Mutating a nanobody against a PqqD family protein

The starting design is a 126-residue nanobody that sits against helices and strands of its target, a PqqD family protein from Sphingomonadales. Every structure and change in binding described here is computed, not measured.

Target sequence: MPGLQLQNRVVVNPAVLSTAVDGSVVLMDIESGRYFGFDPIATDIWTAIAQPCTIDSLCQDLAARYDAPIEQIRISVLAFLTDLQRKKLIEISPE

Starting design: EVQLVESGGGVVQPGGSLRLSCAASGFIDGSTLLYWYRQAAGIERELIASILGNGIKRYVDSVKGRFTISRDNSENTMYLQMNSLRAEDTGLYYCAKNDLFVDGDFSPHLEDFLVWGQGTLVTVSS

This is the structural model for those sequences.
């Protein structure tokens, strides 16, 4: 499959349950029964994609919160979201 | 299976600096979240810094401006540069990565989902 692009839209997989604890999130994928723990960086990303958004808009929002060049944020976010997609924790929405 | 080994701990005077290293044996890449935790005697482990790729970093308020987390270009080694050290920074420092799932039991605690190093001791004393 082609890799993720900045114009793609992403959203959390609705089959994943989550609960927040002190700025972290624990996820449960109901279908696999697997649990994942997210630190505050991953939690910021997860909460931002609770509704569909483009990867580009997500990166711009993170650039306002984190003191890092936008290109480094894009590289890190694309890699992280690709891993979440492989784990079936997110969905790519057409448009 | 990835194993993590910390190094660089030692004894230093207040105001001094140390650089901790975390070497990973096995594959990690730019999608991997890496962490530094510390534990003072009698206290639970505290997450102090996180890094995603080489771009996104987060620190707790008590270390902001003094500590810097980074990764090298190979992405198999993470560092913590600690400057302006204080006595309250004394403790056992652990690196960790997020790559585990818990067996059948739910846990609300992030640390139950982490692969941990052995720890390296930092002592700040005059």
């Amino acid at each position: 499959m082609p890799g993720l692009q900045l114009q793609n839209r992403v959203v959390v997989n609705p089959a994943v349950l989550s609960t927040a604890v002190d700025g972290s999130v624990v996820l449960m994928d109901i279908e696999s029964g697997r649990y994942f723990g997210f630190d505050p960086i991953a939690t910021d990303i997860w909460t931002a994609i609770a509704q569909p958004c483009t990867i580009d808009s997500l990166c711009q929002d993170l650039a306002a919160r984190y003191d890092a060049p936008i290109e480094q944020i894009r590289i890190s976010v694309l890699a992280f979201l690709t891993d979440l997609q492989r784990k079936k924790l997110i969905e790519i929405s057409p448009e | 299976e990835v194993q993590l080994v910390e190094s660089g701990g030692g004894v230093v005077q207040p105001g001094g600096s140390l650089r901790l290293s975390c070497a990973a044996s096995g594959f990690i890449d730019g999608s991997t979240l890496l962490y530094w935790y510390r534990q003072a005697a009698g206290i639970e482990r505290e997450l102090i810094a996180s890094i995603l790729g080489n771009g996104i970093k987060r620190y707790v308020d008590s270390v902001k401006g003094r500590f810097t987390i980074s990764r090298d270009n190979s992405e198999n080694t993470m560092y913590l540069q600690m400057n302006s050290l204080r006595a309250e920074d004394t403790g056992l420092y652990y690196c960790a990565k997020n790559d585990l799932f818990v067996d059948g039991d739910f846990s609300p605690h992030l640390e139950d989902f982490l692969v941990w190093g052995q720890g390296t001791l930092v002592t700040v004393s005059s």

Numbering runs sequentially along each chain, not by an antibody scheme, and residues are the binder's unless marked as the target's. In CDR1 and CDR2, Leu33, Leu52, Ile56 and Arg58 gather around target Ile41, while Ser50 hydrogen-bonds to target Asp39. CDR3 covers the strands, where Asn98 hydrogen-bonds to the backbone of target Gly37. Each variant is made from the working design, the best so far, and its mutations are kept only if it scores above that design.

What does Arg58→Tyr do in CDR2?

Result: It scores above the start and becomes the working design. Both side chains rest on target Pro40 and Ile41, but a flat ring may suit this nonpolar patch better than flexible, charged arginine. Framework Leu47 now also meets target Pro40, while Phe113 leaves target Val26.

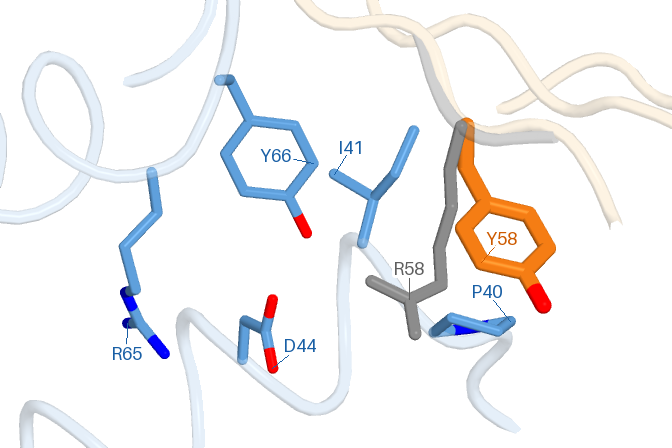
Arg58→Tyr near target Pro40 and Ile41, with the old side chain gray, the new one orange and target residues blue. Here and below, any dashes link polar atoms that lie close in one sampled model; a bond that most other predictions lack is treated as absent in the text.

What follows from Tyr58→His/Val102→Arg?

Result: The pair is predicted to be severely damaging. Tyr58 covers target Pro40 and Ile41, and Val102 in CDR3 only brushes target Tyr35. The variant cannot be placed reliably, so contacts cannot explain the drop.

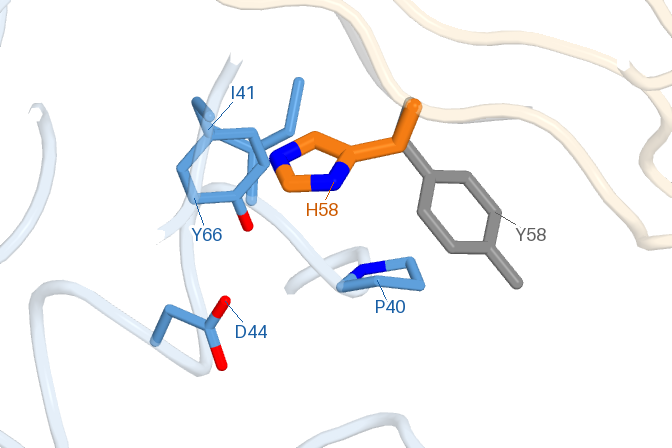
Tyr58→His, overlaid on the earlier pose, near target Pro40 and Ile41.

How does Pro108→Ile fare in CDR3?

Result: It is expected to reduce affinity. Either residue touches target Val21, so the cost may lie in losing proline's restraint on the loop.

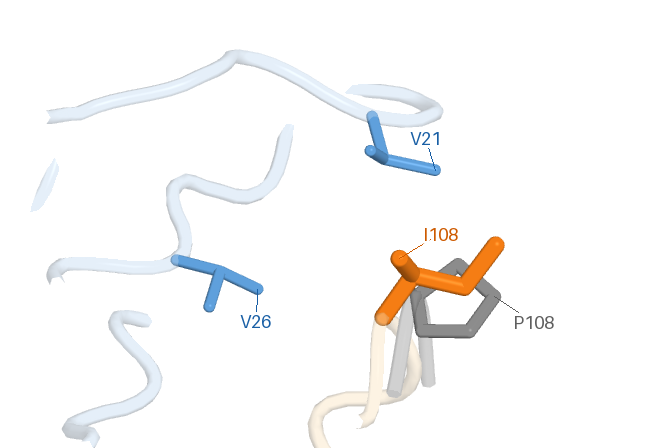
Pro108→Ile beside target Val21 and Val26.

What about Ser107→Asn/Leu110→Pro in the same loop?

Result: This variant scores below the working design. Position 107 loses its faint contact with target Val26, and position 110 shifts from target Gly37 and Asp39 to target Val21, Ser24 and Val26. Phe106 also leaves target Val26 and Tyr35, suggesting a rearranged loop.

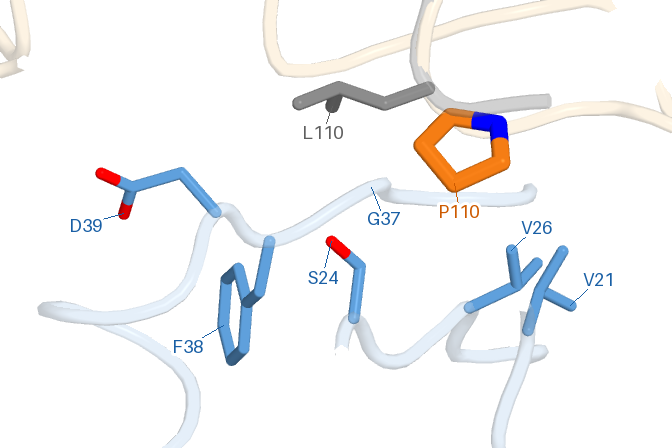
Leu110→Pro among target Val21, Ser24, Val26, Gly37 and Asp39.

Does Phe101→Met in CDR3 matter?

Result: It is predicted to be neutral. The ring lies against target Arg34, whereas methionine reaches target Phe36, apparently an even trade.

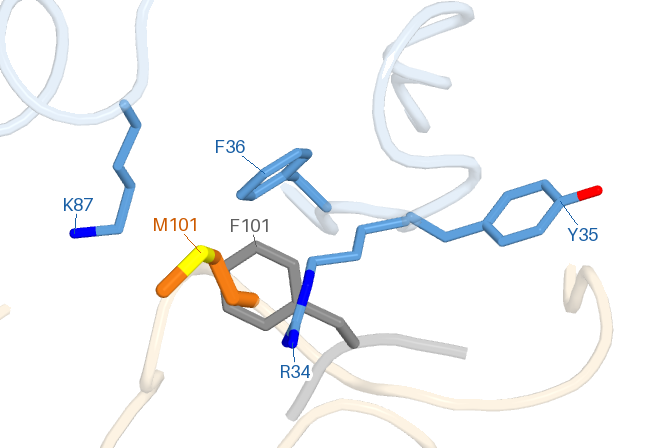
Phe101→Met near target Arg34 and Phe36.

What is the effect of Val102→Arg/Phe106→Tyr?

Result: The pair is predicted to be tolerated, without gain. Arg102 loses valine's slight touch on target Tyr35, while Tyr106 keeps the ring contacts with target Val26 and Tyr35. Arg102 alone therefore seems unlikely to explain the earlier steep drop.

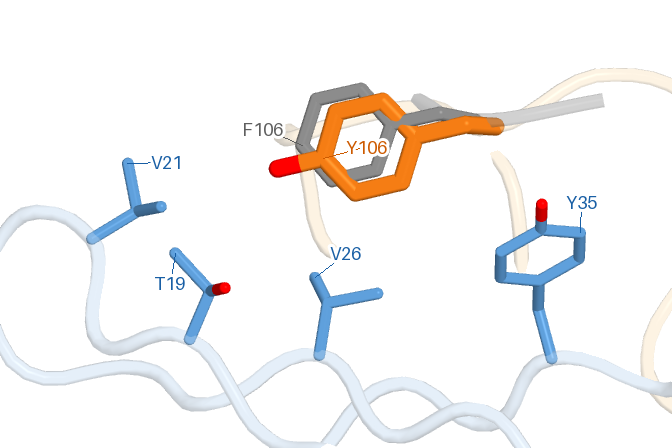
Phe106→Tyr beside target Val26 and Tyr35.

How does Gly55→Ala/Leu110→Pro compare?

Result: It scores about level with the working design. In CDR2, Ala55 settles against target Gln72, which glycine only grazes. Position 110 again leaves target Gly37 and Asp39, now for target Val21 and Ser24. A gain and a loss may be cancelling.

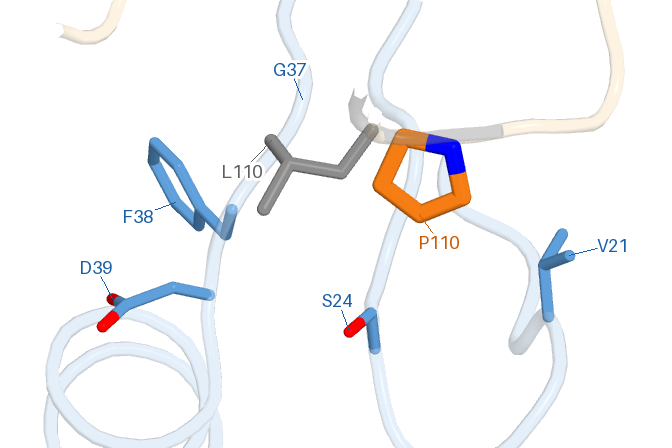
Leu110→Pro near target Val21, Ser24, Gly37 and Asp39.

What does Val102→Leu/Asp103→Thr do in CDR3?

Result: Affinity is expected to stay about the same. The old residues skim target Tyr35 and Arg34, and the new ones remain just as peripheral, along target Gly33 to Tyr35.

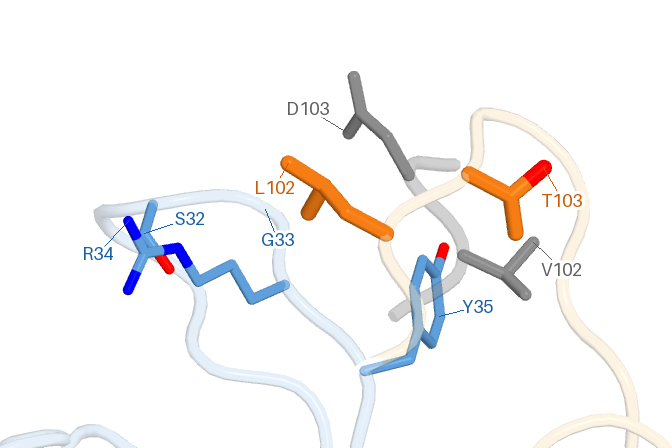
Val102→Leu/Asp103→Thr beside target Gly33, Arg34 and Tyr35.

What happens with Ser31→Leu/Phe101→Ile?

Result: The variant scores far below the working design. Beforehand, Ser31 in CDR1 sits against target Ala79 and Asp83, and Phe101 against target Arg34. Leucine might crowd that helix, but with no dependable model of the complex, neither mutation can be singled out.

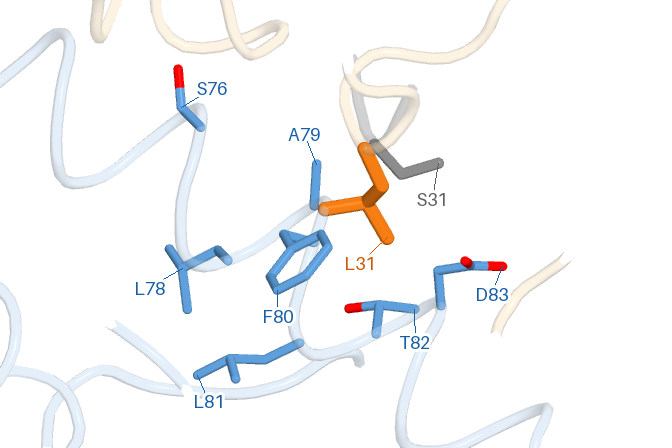
Ser31→Leu, overlaid on the earlier pose, near target Ala79, Phe80 and Asp83.

How does Gly55→Ala/Phe113→Met fare?

Result: The pair is predicted to boost binding, and both mutations enter the working design. Ala55 again meets target Gln72. In CDR3, Met113 touches target Val26 and Phe36, where the ring covered target Tyr35 to Gly37. Asp103 gains a salt bridge to target Arg34, and Leu52 leaves target Ser76. Alanine's methyl may fill a small gap, though the credit cannot be divided here.

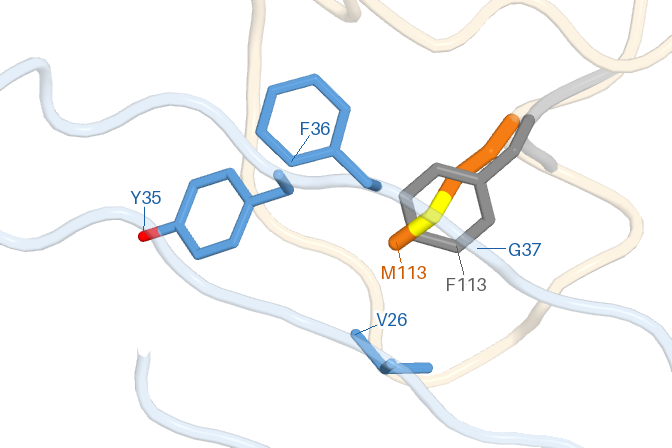
Phe113→Met against target Val26, Tyr35, Phe36 and Gly37.

What comes of Tyr58→His/Leu100→Phe?

Result: It is predicted to be neutral. His58 stays on target Pro40 and Ile41. In CDR3, Phe100 keeps leucine's contacts with target Phe38 and Lys87 and adds target Phe36 and Phe80, with no net benefit.

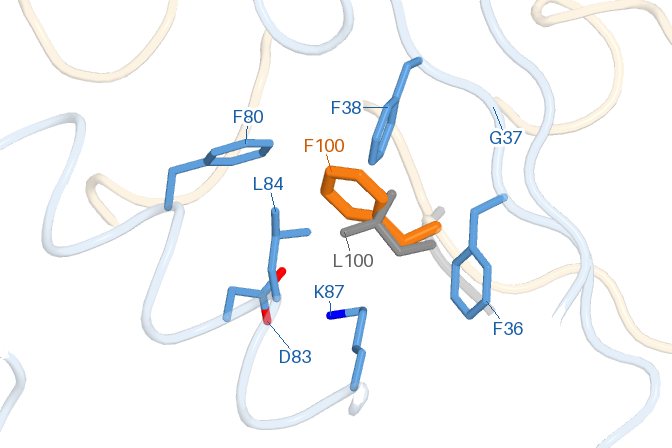
Leu100→Phe among target Phe36, Phe38, Phe80 and Lys87.

What do the reversions Tyr58→Arg/Met113→Phe do?

Result: The variant scores about the same as the working design. Arg58 keeps target Pro40 and Ile41, Phe113 adds target Tyr35 and Gly37, and Ala55 reaches target Ile73. Only Ala55 separates this variant from the start, which suggests that it matters more than Met113.

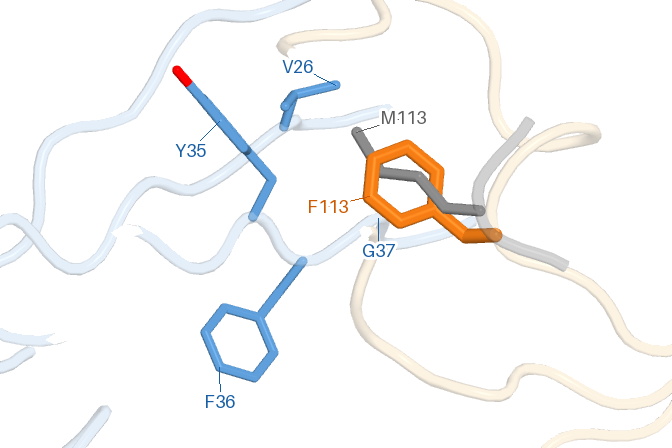
Met113→Phe against target Val26, Tyr35, Phe36 and Gly37.

What about Gly30→Asp/Val102→Tyr?

Result: This pair is expected to enhance affinity and is carried forward. In CDR1, Asp30 rests on target Ile75, whereas glycine only skims target Ser76 and Ala79. Tyr102 lies against target Tyr35, and their backbones form a hydrogen bond, although Asp103 loses its salt bridge. The ring may steady CDR3 along the strand, but either mutation could be responsible.

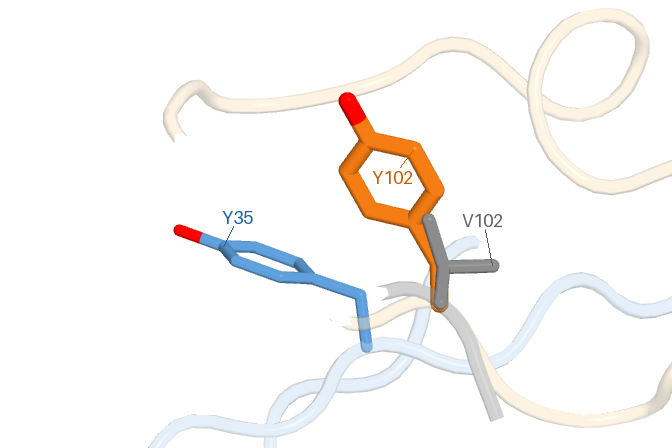
Val102→Tyr beside target Tyr35.

What does Leu110→Pro do alone?

Result: It is predicted to be deleterious. Leucine spans target Ser24 and Gly37 to Asp39, while proline sits on target Val21, Ser24 and Val26. Proline probably lacks the reach to cover the same stretch, or bends the loop away from it.

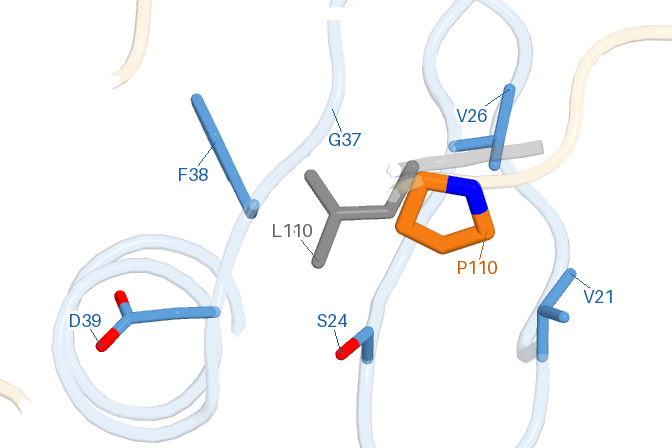
Leu110→Pro among target Val21, Ser24, Val26 and Gly37 to Asp39.

How does Tyr58→His/Leu100→Phe fare on the current working design?

Result: Predicted binding is again essentially unchanged. His58 retains target Pro40 and Ile41, and position 100 extends from target Lys87 to target Phe36, Phe38 and Phe80. Broader contact need not make a better design.

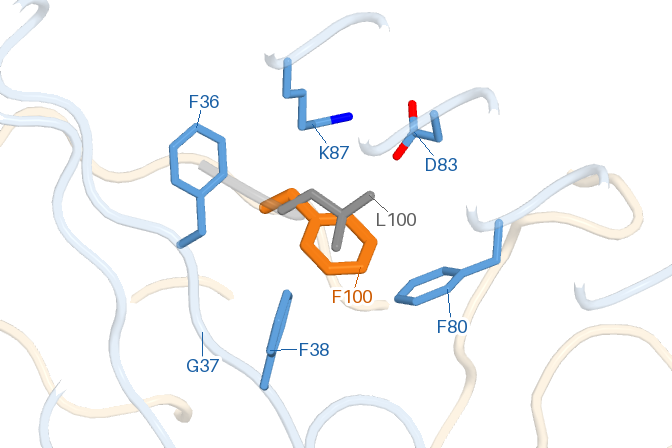
Leu100→Phe near target Phe36, Phe38, Phe80 and Lys87.

What is the effect of Ser107→Asn alone?

Result: It is predicted to be neutral. Neither residue engages the target consistently, which points to Pro110 as the likelier cost in their earlier pairing.

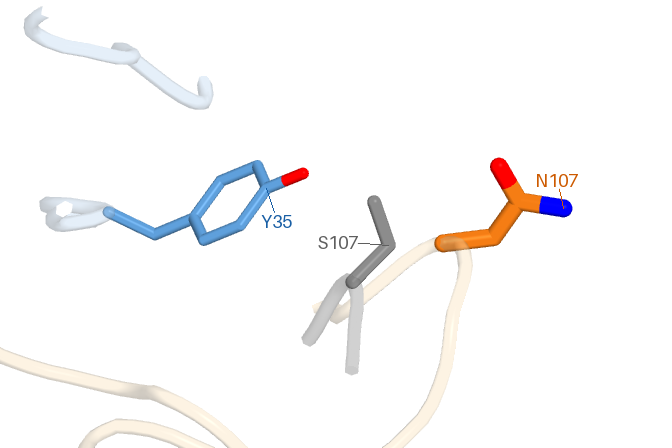
Ser107→Asn with target Tyr35.

What follows from Ile56→Trp/Leu110→Gln?

Result: The pair is predicted to diminish binding sharply. Ile56 nestles among target Ile41, Tyr66 and Ile73, and Leu110 covers target Ser24 and Gly37 to Asp39. Tryptophan may be too bulky and glutamine too polar, but the variant has no trustworthy placement to confirm either idea.

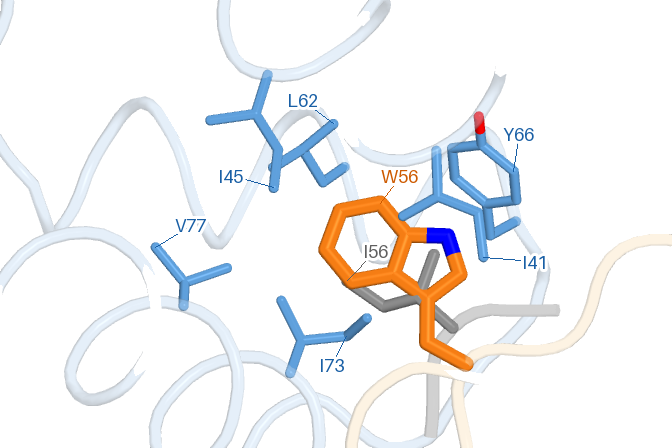
Ile56→Trp, overlaid on the earlier pose, among target Ile41, Tyr66 and Ile73.

Does Leu33→Ile in CDR1 matter?

Result: It scores level with the working design. Contact moves from target Ile41 and Phe80 to target Asp39 and Ala42, while Ser31 gains target Asp83 and Asp30 loses target Ile75. The shifts appear to balance.

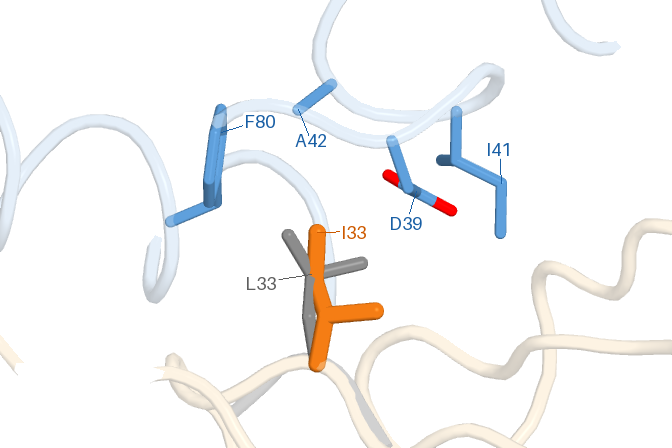
Leu33→Ile among target Asp39, Ile41, Ala42 and Phe80.

How do the reversions Ala55→Gly/Met113→Phe compare?

Result: Together they are expected to reduce affinity. Phe113 touches the same target residues as methionine, but Gly55 gives up alanine's close fit against target Gln72 and Ile73. Since Phe113 is tolerated in the other reversion, the missing methyl is the likelier cause.

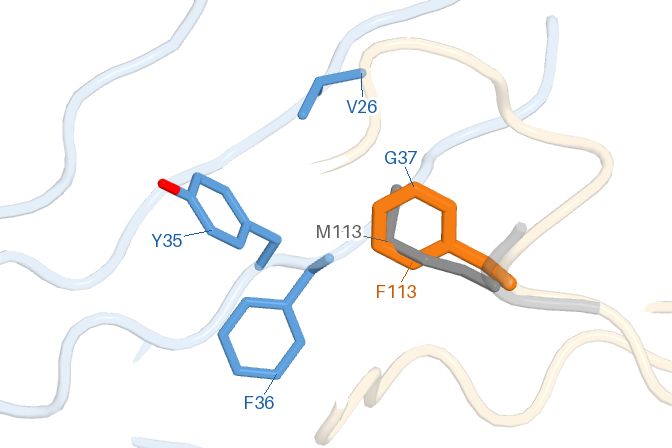
Met113→Phe beside target Val26, Tyr35, Phe36 and Gly37.

The best design overall carries Gly30→Asp/Gly55→Ala/Arg58→Tyr/Val102→Tyr/Phe113→Met. It scores far above the start, and its interface is predicted with moderate confidence.

Final design: EVQLVESGGGVVQPGGSLRLSCAASGFIDDSTLLYWYRQAAGIERELIASILGNAIKYYVDSVKGRFTISRDNSENTMYLQMNSLRAEDTGLYYCAKNDLFYDGDFSPHLEDMLVWGQGTLVTVSS

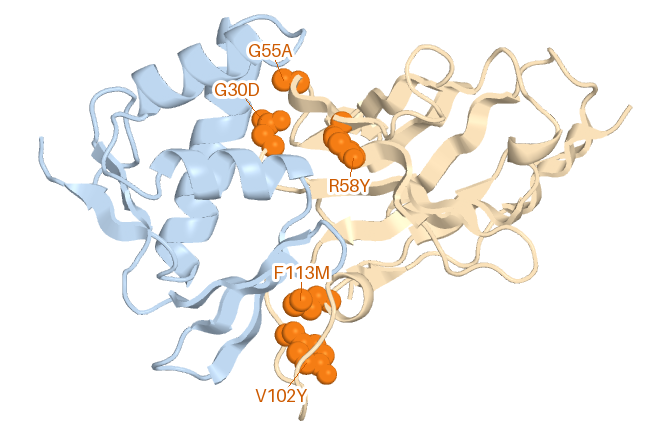
The final complex, with the target pale blue, the binder pale orange and side chains that differ from the start as orange spheres.

On this target's helices, the predictions favor a largely nonpolar cluster around target Ile41, built from Leu33, Leu52, Ile56 and Tyr58, with Ser50 hydrogen-bonding to target Asp39. They prefer alanine to glycine at position 55, against target Gln72 and Ile73. Tyrosine helps at 58 in the starting design, though arginine and histidine are tolerated in some combinations.

Along the strands, the predictions favor Asn98 bonded to the backbone of target Gly37, proline at 108, leucine at 110, and methionine or phenylalanine at 113. They also favor an aromatic Tyr102 on target Tyr35 together with Asp30 on target Ile75. They argue against isoleucine at 108 and proline at 110, and most strongly against the pairs His58/Arg102, Leu31/Ile101 and Trp56/Gln110, whose losses cannot be pinned on a single mutation.